# Fitting a nanobody to the loops of a bacterial HIT domain protein

How does a binder grip a surface where greasy side chains sit among negative charges? On this target, a bacterial HIT domain-containing protein, several isoleucines and a tyrosine lie interspersed with glutamates, mostly on loops. A partner has to cover the nonpolar patches while leaving the carboxylates access to water or to a polar group.

Target sequence: MTECIFCRIGKKEIEAETVYEDEDNMAILDIYPRAPGHTMVIPKVHRETILDAEEREIKSLFAAVKKATTIISKTLKPEGFTIGINHGKYSGQEIEHLHIHIIPRYLNDKGSPLQSVVDNKSGETVQETAAKIRKQTIINE

Starting nanobody sequence: EVQLVESGGGVVQPGGSLRLSCVASRISFREPVMAWYRQTPGNQRDWLATIFPGDRTFYADSVKGRFTVSRDNAKNTVYLQMNSLRPEDTALYYCRDEITGYWGQGTLVTVSS

Residues are numbered sequentially along each chain, not by an antibody scheme. Every structure and outcome here comes from computer prediction, and nothing has been measured at the bench.

In the starting model, the nanobody's CDR1 loop meets target Tyr32, CDR2 covers target Ile5, Ile14 and Ile31, and CDR3 reaches target Tyr32 and Glu94. Framework Trp47 rests against target Arg8 and Ile14. Each candidate is made from the best design so far, called the incumbent, and compared with it. All edits are to the binder.

## 1. p.Arg30His, p.Glu31Val and p.Ile99Tyr

All three original residues meet target Tyr32. In CDR1, Arg30 lies against it and Glu31 makes a backbone hydrogen bond to it, while Ile99 in CDR3 contacts both it and target Glu94.

The calculations indicate that these edits strongly disfavor complex formation, so the starting design stays. The model cannot place the candidate reliably. Changing several neighbors of one tyrosine may disrupt its surroundings, but no single edit can be blamed.

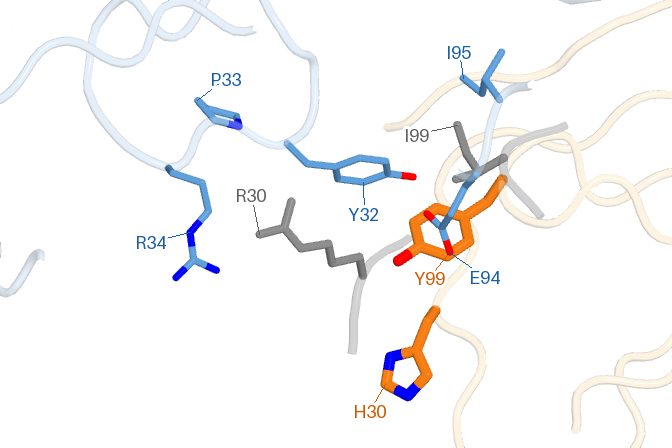
Edits p.Ile99Tyr and p.Arg30His are laid onto the earlier pose near target Tyr32, Arg34 and Glu94, with old side chains gray, new ones orange and target residues blue. Throughout, dashed lines are the polar contacts of just the one model drawn; the text counts only contacts that most of the models share.

## 2. p.Arg30Phe

Binder Arg30, which lies against target Tyr32, now changes alone, to an aromatic ring.

The resulting complex is likely far looser than the incumbent's, and the edit is dropped. No dependable binding arrangement emerges. Phenylalanine can stack with tyrosine in principle, but it lacks the flexibility and positive charge that probably suit arginine to this acidic site.

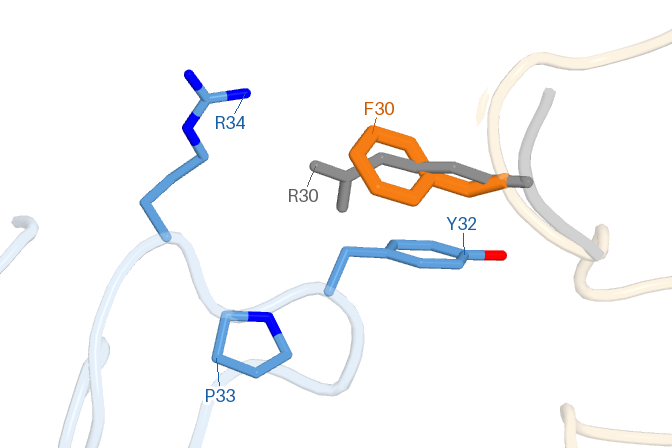
Edit p.Arg30Phe is laid onto the earlier pose beside target Tyr32, Pro33 and Arg34.

## 3. p.Phe58Tyr

Binder Phe58, in CDR2, rests on target Ile14 and Glu15. The edit adds a hydroxyl to its ring.

With tyrosine, the binder's predicted hold tightens, and this candidate becomes the incumbent. The ring meets the same target residues, so the contacts do not explain the gain. A polar tip may be comfortable beside a glutamate, but that is conjecture.

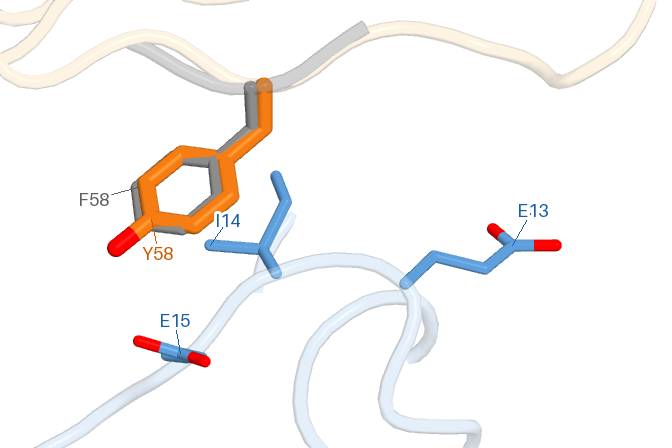
Edit p.Phe58Tyr is shown with target Glu13, Ile14 and Glu15.

## 4. p.Phe52Leu

Binder Phe52, also in CDR2, sits against the nonpolar cluster of target Ile5, Ile14 and Ile31. Leucine is smaller but still hydrophobic.

If this edit goes ahead, the incumbent is predicted to be outperformed, so Leu52 is carried forward. It only grazes target Ile5, Ile14 and Glu15, but binder Pro53 now reaches target Ile31, and binder Ile99 reaches target Ile95. Removing bulk plausibly lets neighboring parts of the interface settle closer.

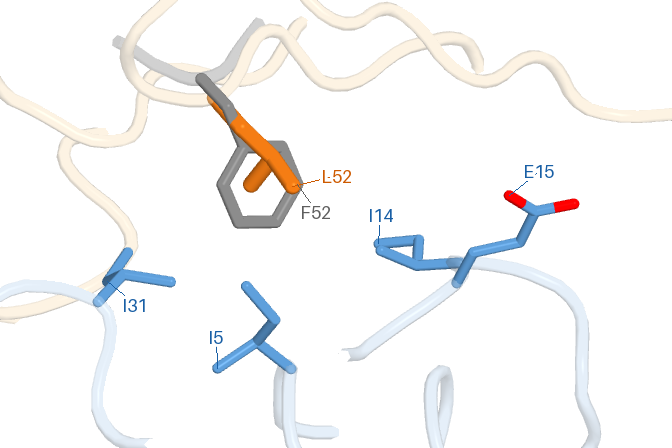
Edit p.Phe52Leu is shown among target Ile5, Ile14, Glu15 and Ile31.

## 5. p.Phe29Lys, p.Thr57Ile and p.Gly101Ser

These edits fall in CDR1, CDR2 and CDR3 respectively, at residues with no lasting contact with the target.

The calculations indicate that the set is roughly neutral toward complex formation, and the incumbent stays. Binder Lys29 leans on target Tyr32, Ser101 brushes target Glu94, and Ile57 stays out of contact. The added contacts may be worth little, or opposing effects may cancel.

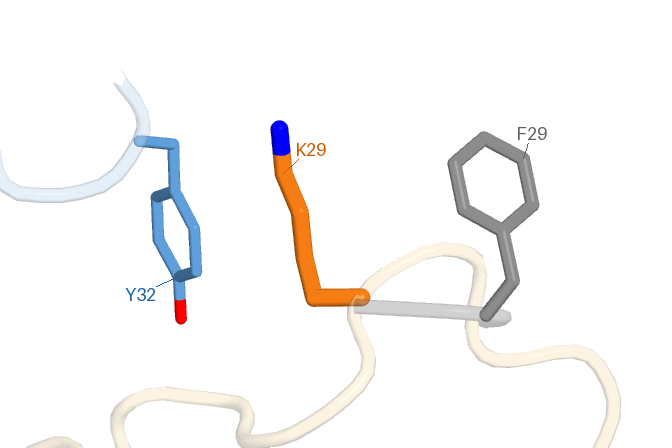
Edit p.Phe29Lys is shown next to target Tyr32.

## 6. p.Glu98Lys

Binder Glu98, in CDR3, makes only glancing contact with target Ile5 and Ile95. Lysine reverses its charge.

The complex bearing this edit is likely much looser than the incumbent's, which is retained. The model finds no convincing fit. Although the site is rich in glutamates, target Arg8 is nearby and might repel a lysine. The acid might also help hold CDR3 in shape.

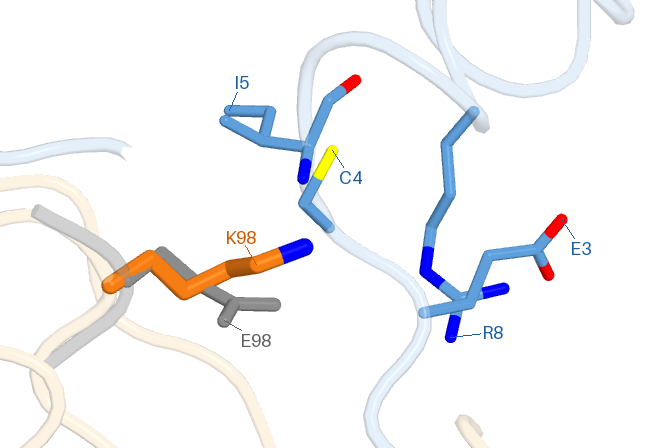
Edit p.Glu98Lys is laid onto the earlier pose near target Glu3, Cys4, Ile5 and Arg8.

## 7. p.Phe29Lys, p.Thr57Ala and p.Glu98Asp

Binder Phe29 and Thr57 have no persistent target partners, and Glu98 skims target Ile5 and Ile95. Aspartate keeps that residue's charge on a shorter chain.

With these edits, the modelled hold tightens, and all three pass into the new incumbent. Lys29 and Ala57 make no regular contact, and Asp98 skims the same isoleucines. The effect could be indirect, through loop shape, and none of the edits can be credited individually.

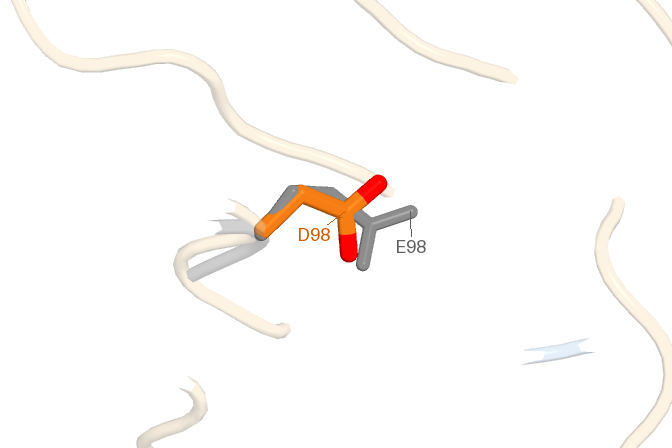
Edit p.Glu98Asp is shown, with no target residue close enough to be drawn.

## 8. p.Arg56Tyr, p.Tyr58Trp and p.Ile99Tyr

In the current incumbent, binder Arg56 forms a salt bridge with target Glu17. Tyr58 lies on target Ile14 and Glu15 and hydrogen-bonds to the latter, while Ile99 contacts target Glu94 and Ile95.

If these edits go ahead, the incumbent is expected to be much the better binder, so they are discarded. The candidate's position on the target is uncertain. Losing a charge pair or crowding the interface with large rings could each account for this.

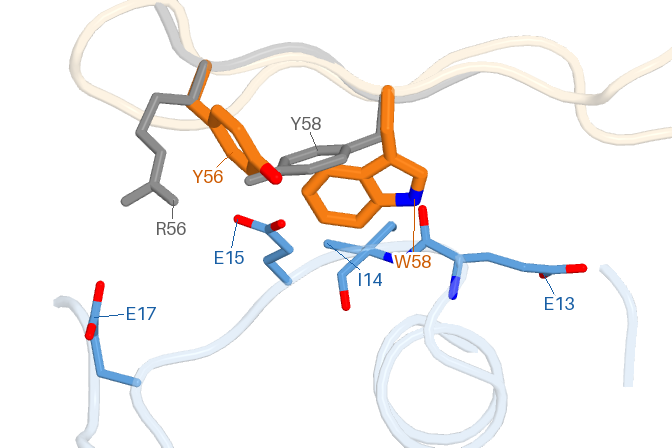
Edits p.Tyr58Trp and p.Arg56Tyr are laid onto the earlier pose near target Glu13, Ile14, Glu15 and Glu17.

## 9. p.Gly101Ser

Binder Gly101, in CDR3, has no consistent target contact. This time serine is introduced alone.

The calculations indicate that it disfavors complex formation, and glycine stays. Ser101 makes no steady contact either, yet CDR1 changes partners. Binder Lys29 and Val33 engage target Tyr32, while Arg30 loses both that tyrosine and the salt bridge it has in the incumbent with target Glu94. Glycine may permit a backbone shape that supports those Arg30 contacts. Any such effect seems to depend on context, since candidate 5 carries the same serine without a net predicted cost.

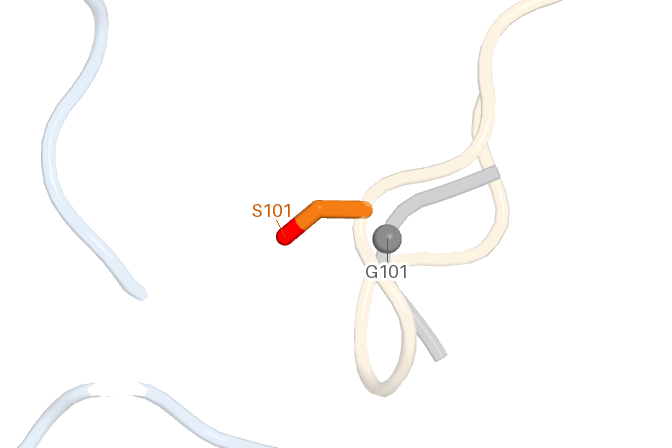
Edit p.Gly101Ser is shown, with no target residue near enough to appear.

## 10. p.Leu52Tyr

Binder Leu52 lightly touches target Ile5, Ile14 and Glu15. Tyrosine restores a ring here and adds a hydroxyl.

This complex is likely far looser than the incumbent's, so leucine remains. No trustworthy placement results. Together with candidate 4, this suggests that space among the target's isoleucines is limited, and that a hydroxyl is unwelcome there.

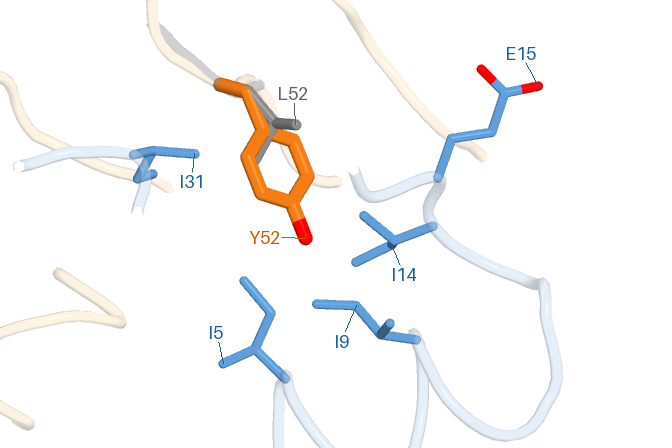
Edit p.Leu52Tyr is laid onto the earlier pose among target Ile5, Ile9, Ile14, Glu15 and Ile31.

## 11. p.Pro53Leu

Binder Pro53, in CDR2, nestles against target Ile31 and Tyr32.

With leucine, the predicted hold loosens sharply, and the edit is not kept. Leu53 meets the same residues, so lost partners are not the explanation. Proline's compact ring restricts the backbone and may preset the loop for this surface.

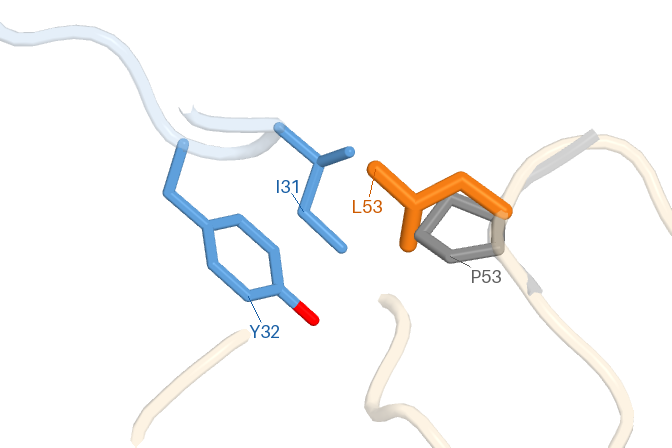
Edit p.Pro53Leu is shown against target Ile31 and Tyr32.

## 12. p.Glu31Trp

Binder Glu31 makes a backbone hydrogen bond to target Tyr32. The edit swaps its acid for the largest aromatic side chain.

If it goes ahead, the incumbent is predicted to remain the better binder by a wide margin, so Glu31 stays. Trp31 preserves the hydrogen bond, leaving the loss unexplained by contacts. The side chain's charge or size may matter to how CDR1 sits.

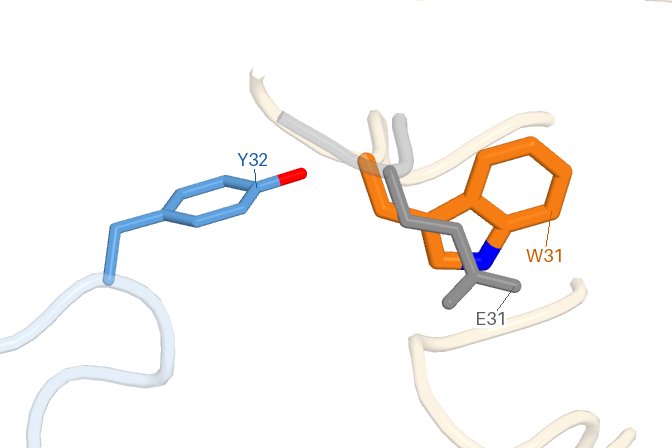
Edit p.Glu31Trp is shown beside target Tyr32.

## 13. p.Pro32Gly, p.Leu52Gln and p.Thr100Asp

Each original residue makes light contact: binder Pro32 with target Tyr32, Leu52 with target Ile5, Ile14 and Glu15, and Thr100 with target Glu94.

The calculations indicate that this combination strongly disfavors complex formation, and it is set aside. The model settles on no reliable arrangement. Glycine could slacken CDR1, glutamine brings polarity to a greasy patch, and aspartate could repel target Glu94, but these effects cannot be separated.

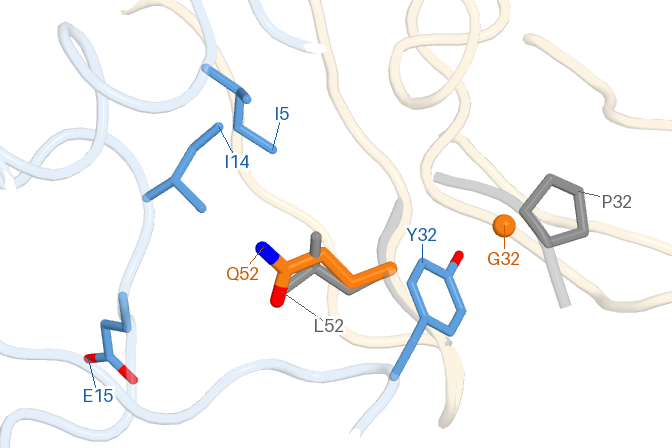
Edits p.Leu52Gln and p.Pro32Gly are laid onto the earlier pose near target Ile5, Ile14, Glu15 and Tyr32.

## 14. p.Tyr58Phe

Binder Tyr58 covers target Ile14 and Glu15 and hydrogen-bonds to that glutamate. This edit undoes candidate 3.

The complex is likely little different from the incumbent's, and tyrosine is retained. Phe58 keeps the ring contacts and loses the hydrogen bond. The ring therefore appears to do most of the work in this background, and tyrosine's earlier advantage looks dependent on context.

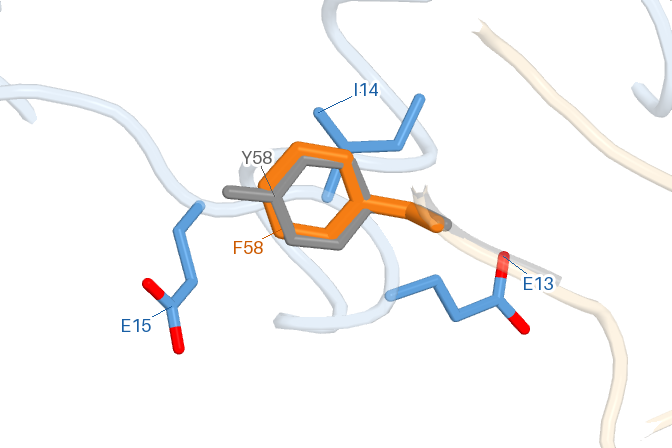
Edit p.Tyr58Phe is shown with target Glu13, Ile14 and Glu15.

## 15. p.Glu31Tyr

Binder Glu31, with its backbone hydrogen bond to target Tyr32, is exchanged for a smaller aromatic than tryptophan.

With tyrosine, the modelled hold loosens greatly, and the incumbent stands. Tyr31 has no steady contact. Binder Pro32 moves onto target Tyr32, but Pro53 leaves it, and Arg30 loses its salt bridge to target Glu94. Both aromatic replacements fare badly, suggesting that glutamate helps organize this region.

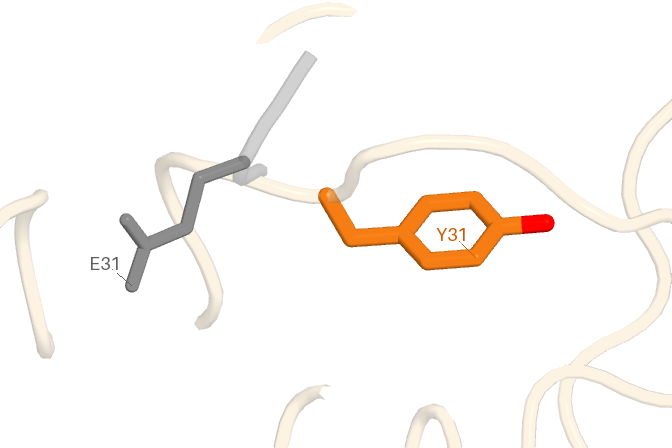
Edit p.Glu31Tyr is shown with the old binder laid onto the new pose and no target residue close enough to be drawn.

## 16. p.Glu31Tyr, p.Arg56Lys and p.Asp98Phe

Binder Glu31 bonds through the backbone to target Tyr32, Arg56 pairs with target Glu17, and Asp98 grazes target Ile5 and Ile95.

If these edits go ahead, the incumbent is expected to be by far the better binder, so none is adopted. The candidate cannot be positioned with any certainty. Because p.Glu31Tyr alone causes a large predicted loss, this says little about the other two edits.

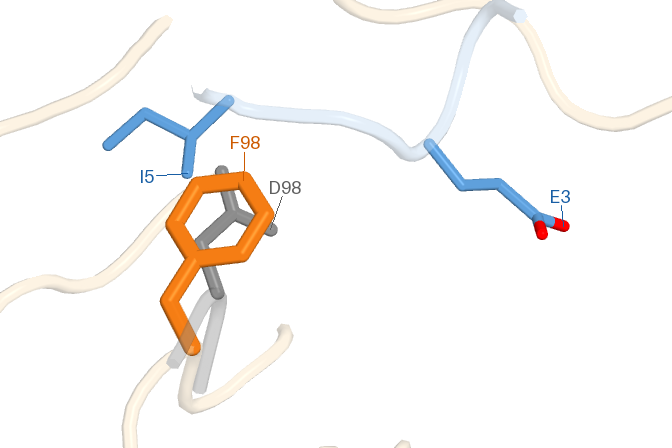
Edit p.Asp98Phe is laid onto the earlier pose near target Glu3 and Ile5.

## The resulting design

The best design overall is candidate 7, carrying p.Phe29Lys, p.Phe52Leu, p.Thr57Ala, p.Phe58Tyr and p.Glu98Asp. It is predicted to bind far better than the start, and its interface is modelled with confidence.

Final nanobody sequence: EVQLVESGGGVVQPGGSLRLSCVASRISKREPVMAWYRQTPGNQRDWLATILPGDRAYYADSVKGRFTVSRDNAKNTVYLQMNSLRPEDTALYYCRDDITGYWGQGTLVTVSS

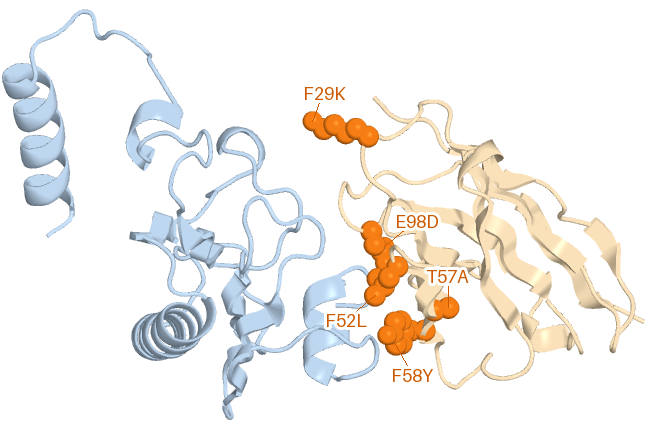
The whole final complex is shown with the target pale blue, the binder pale orange and side chains that differ from the start as orange spheres.

## What this target wants from a binder

The predictions favor snug nonpolar coverage bordered by well-placed charges. Around target Ile14, that means binder Trp47, Thr50 and a tyrosine or phenylalanine at 58, with a modest aliphatic side chain such as leucine at 52. Around target Ile31 and Tyr32, they favor Arg30, Glu31 and Pro53.

The modelled interface also uses salt bridges from binder Arg30 to target Glu94 and from binder Arg56 to target Glu17. Binder Ile99 covers target Glu94 and Ile95, while binder Tyr37, Arg45 and Arg96 hold target Thr2 and Glu3. Of these binder residues, only Arg30 is tested alone.

Away from the main contacts, the predictions favor an acid at binder position 98 and, in the final design, glycine at 101. They argue against aromatic rings at 30, 31 and 52, leucine in place of Pro53, and lysine at 98, however inviting a positive charge looks on such an acidic surface.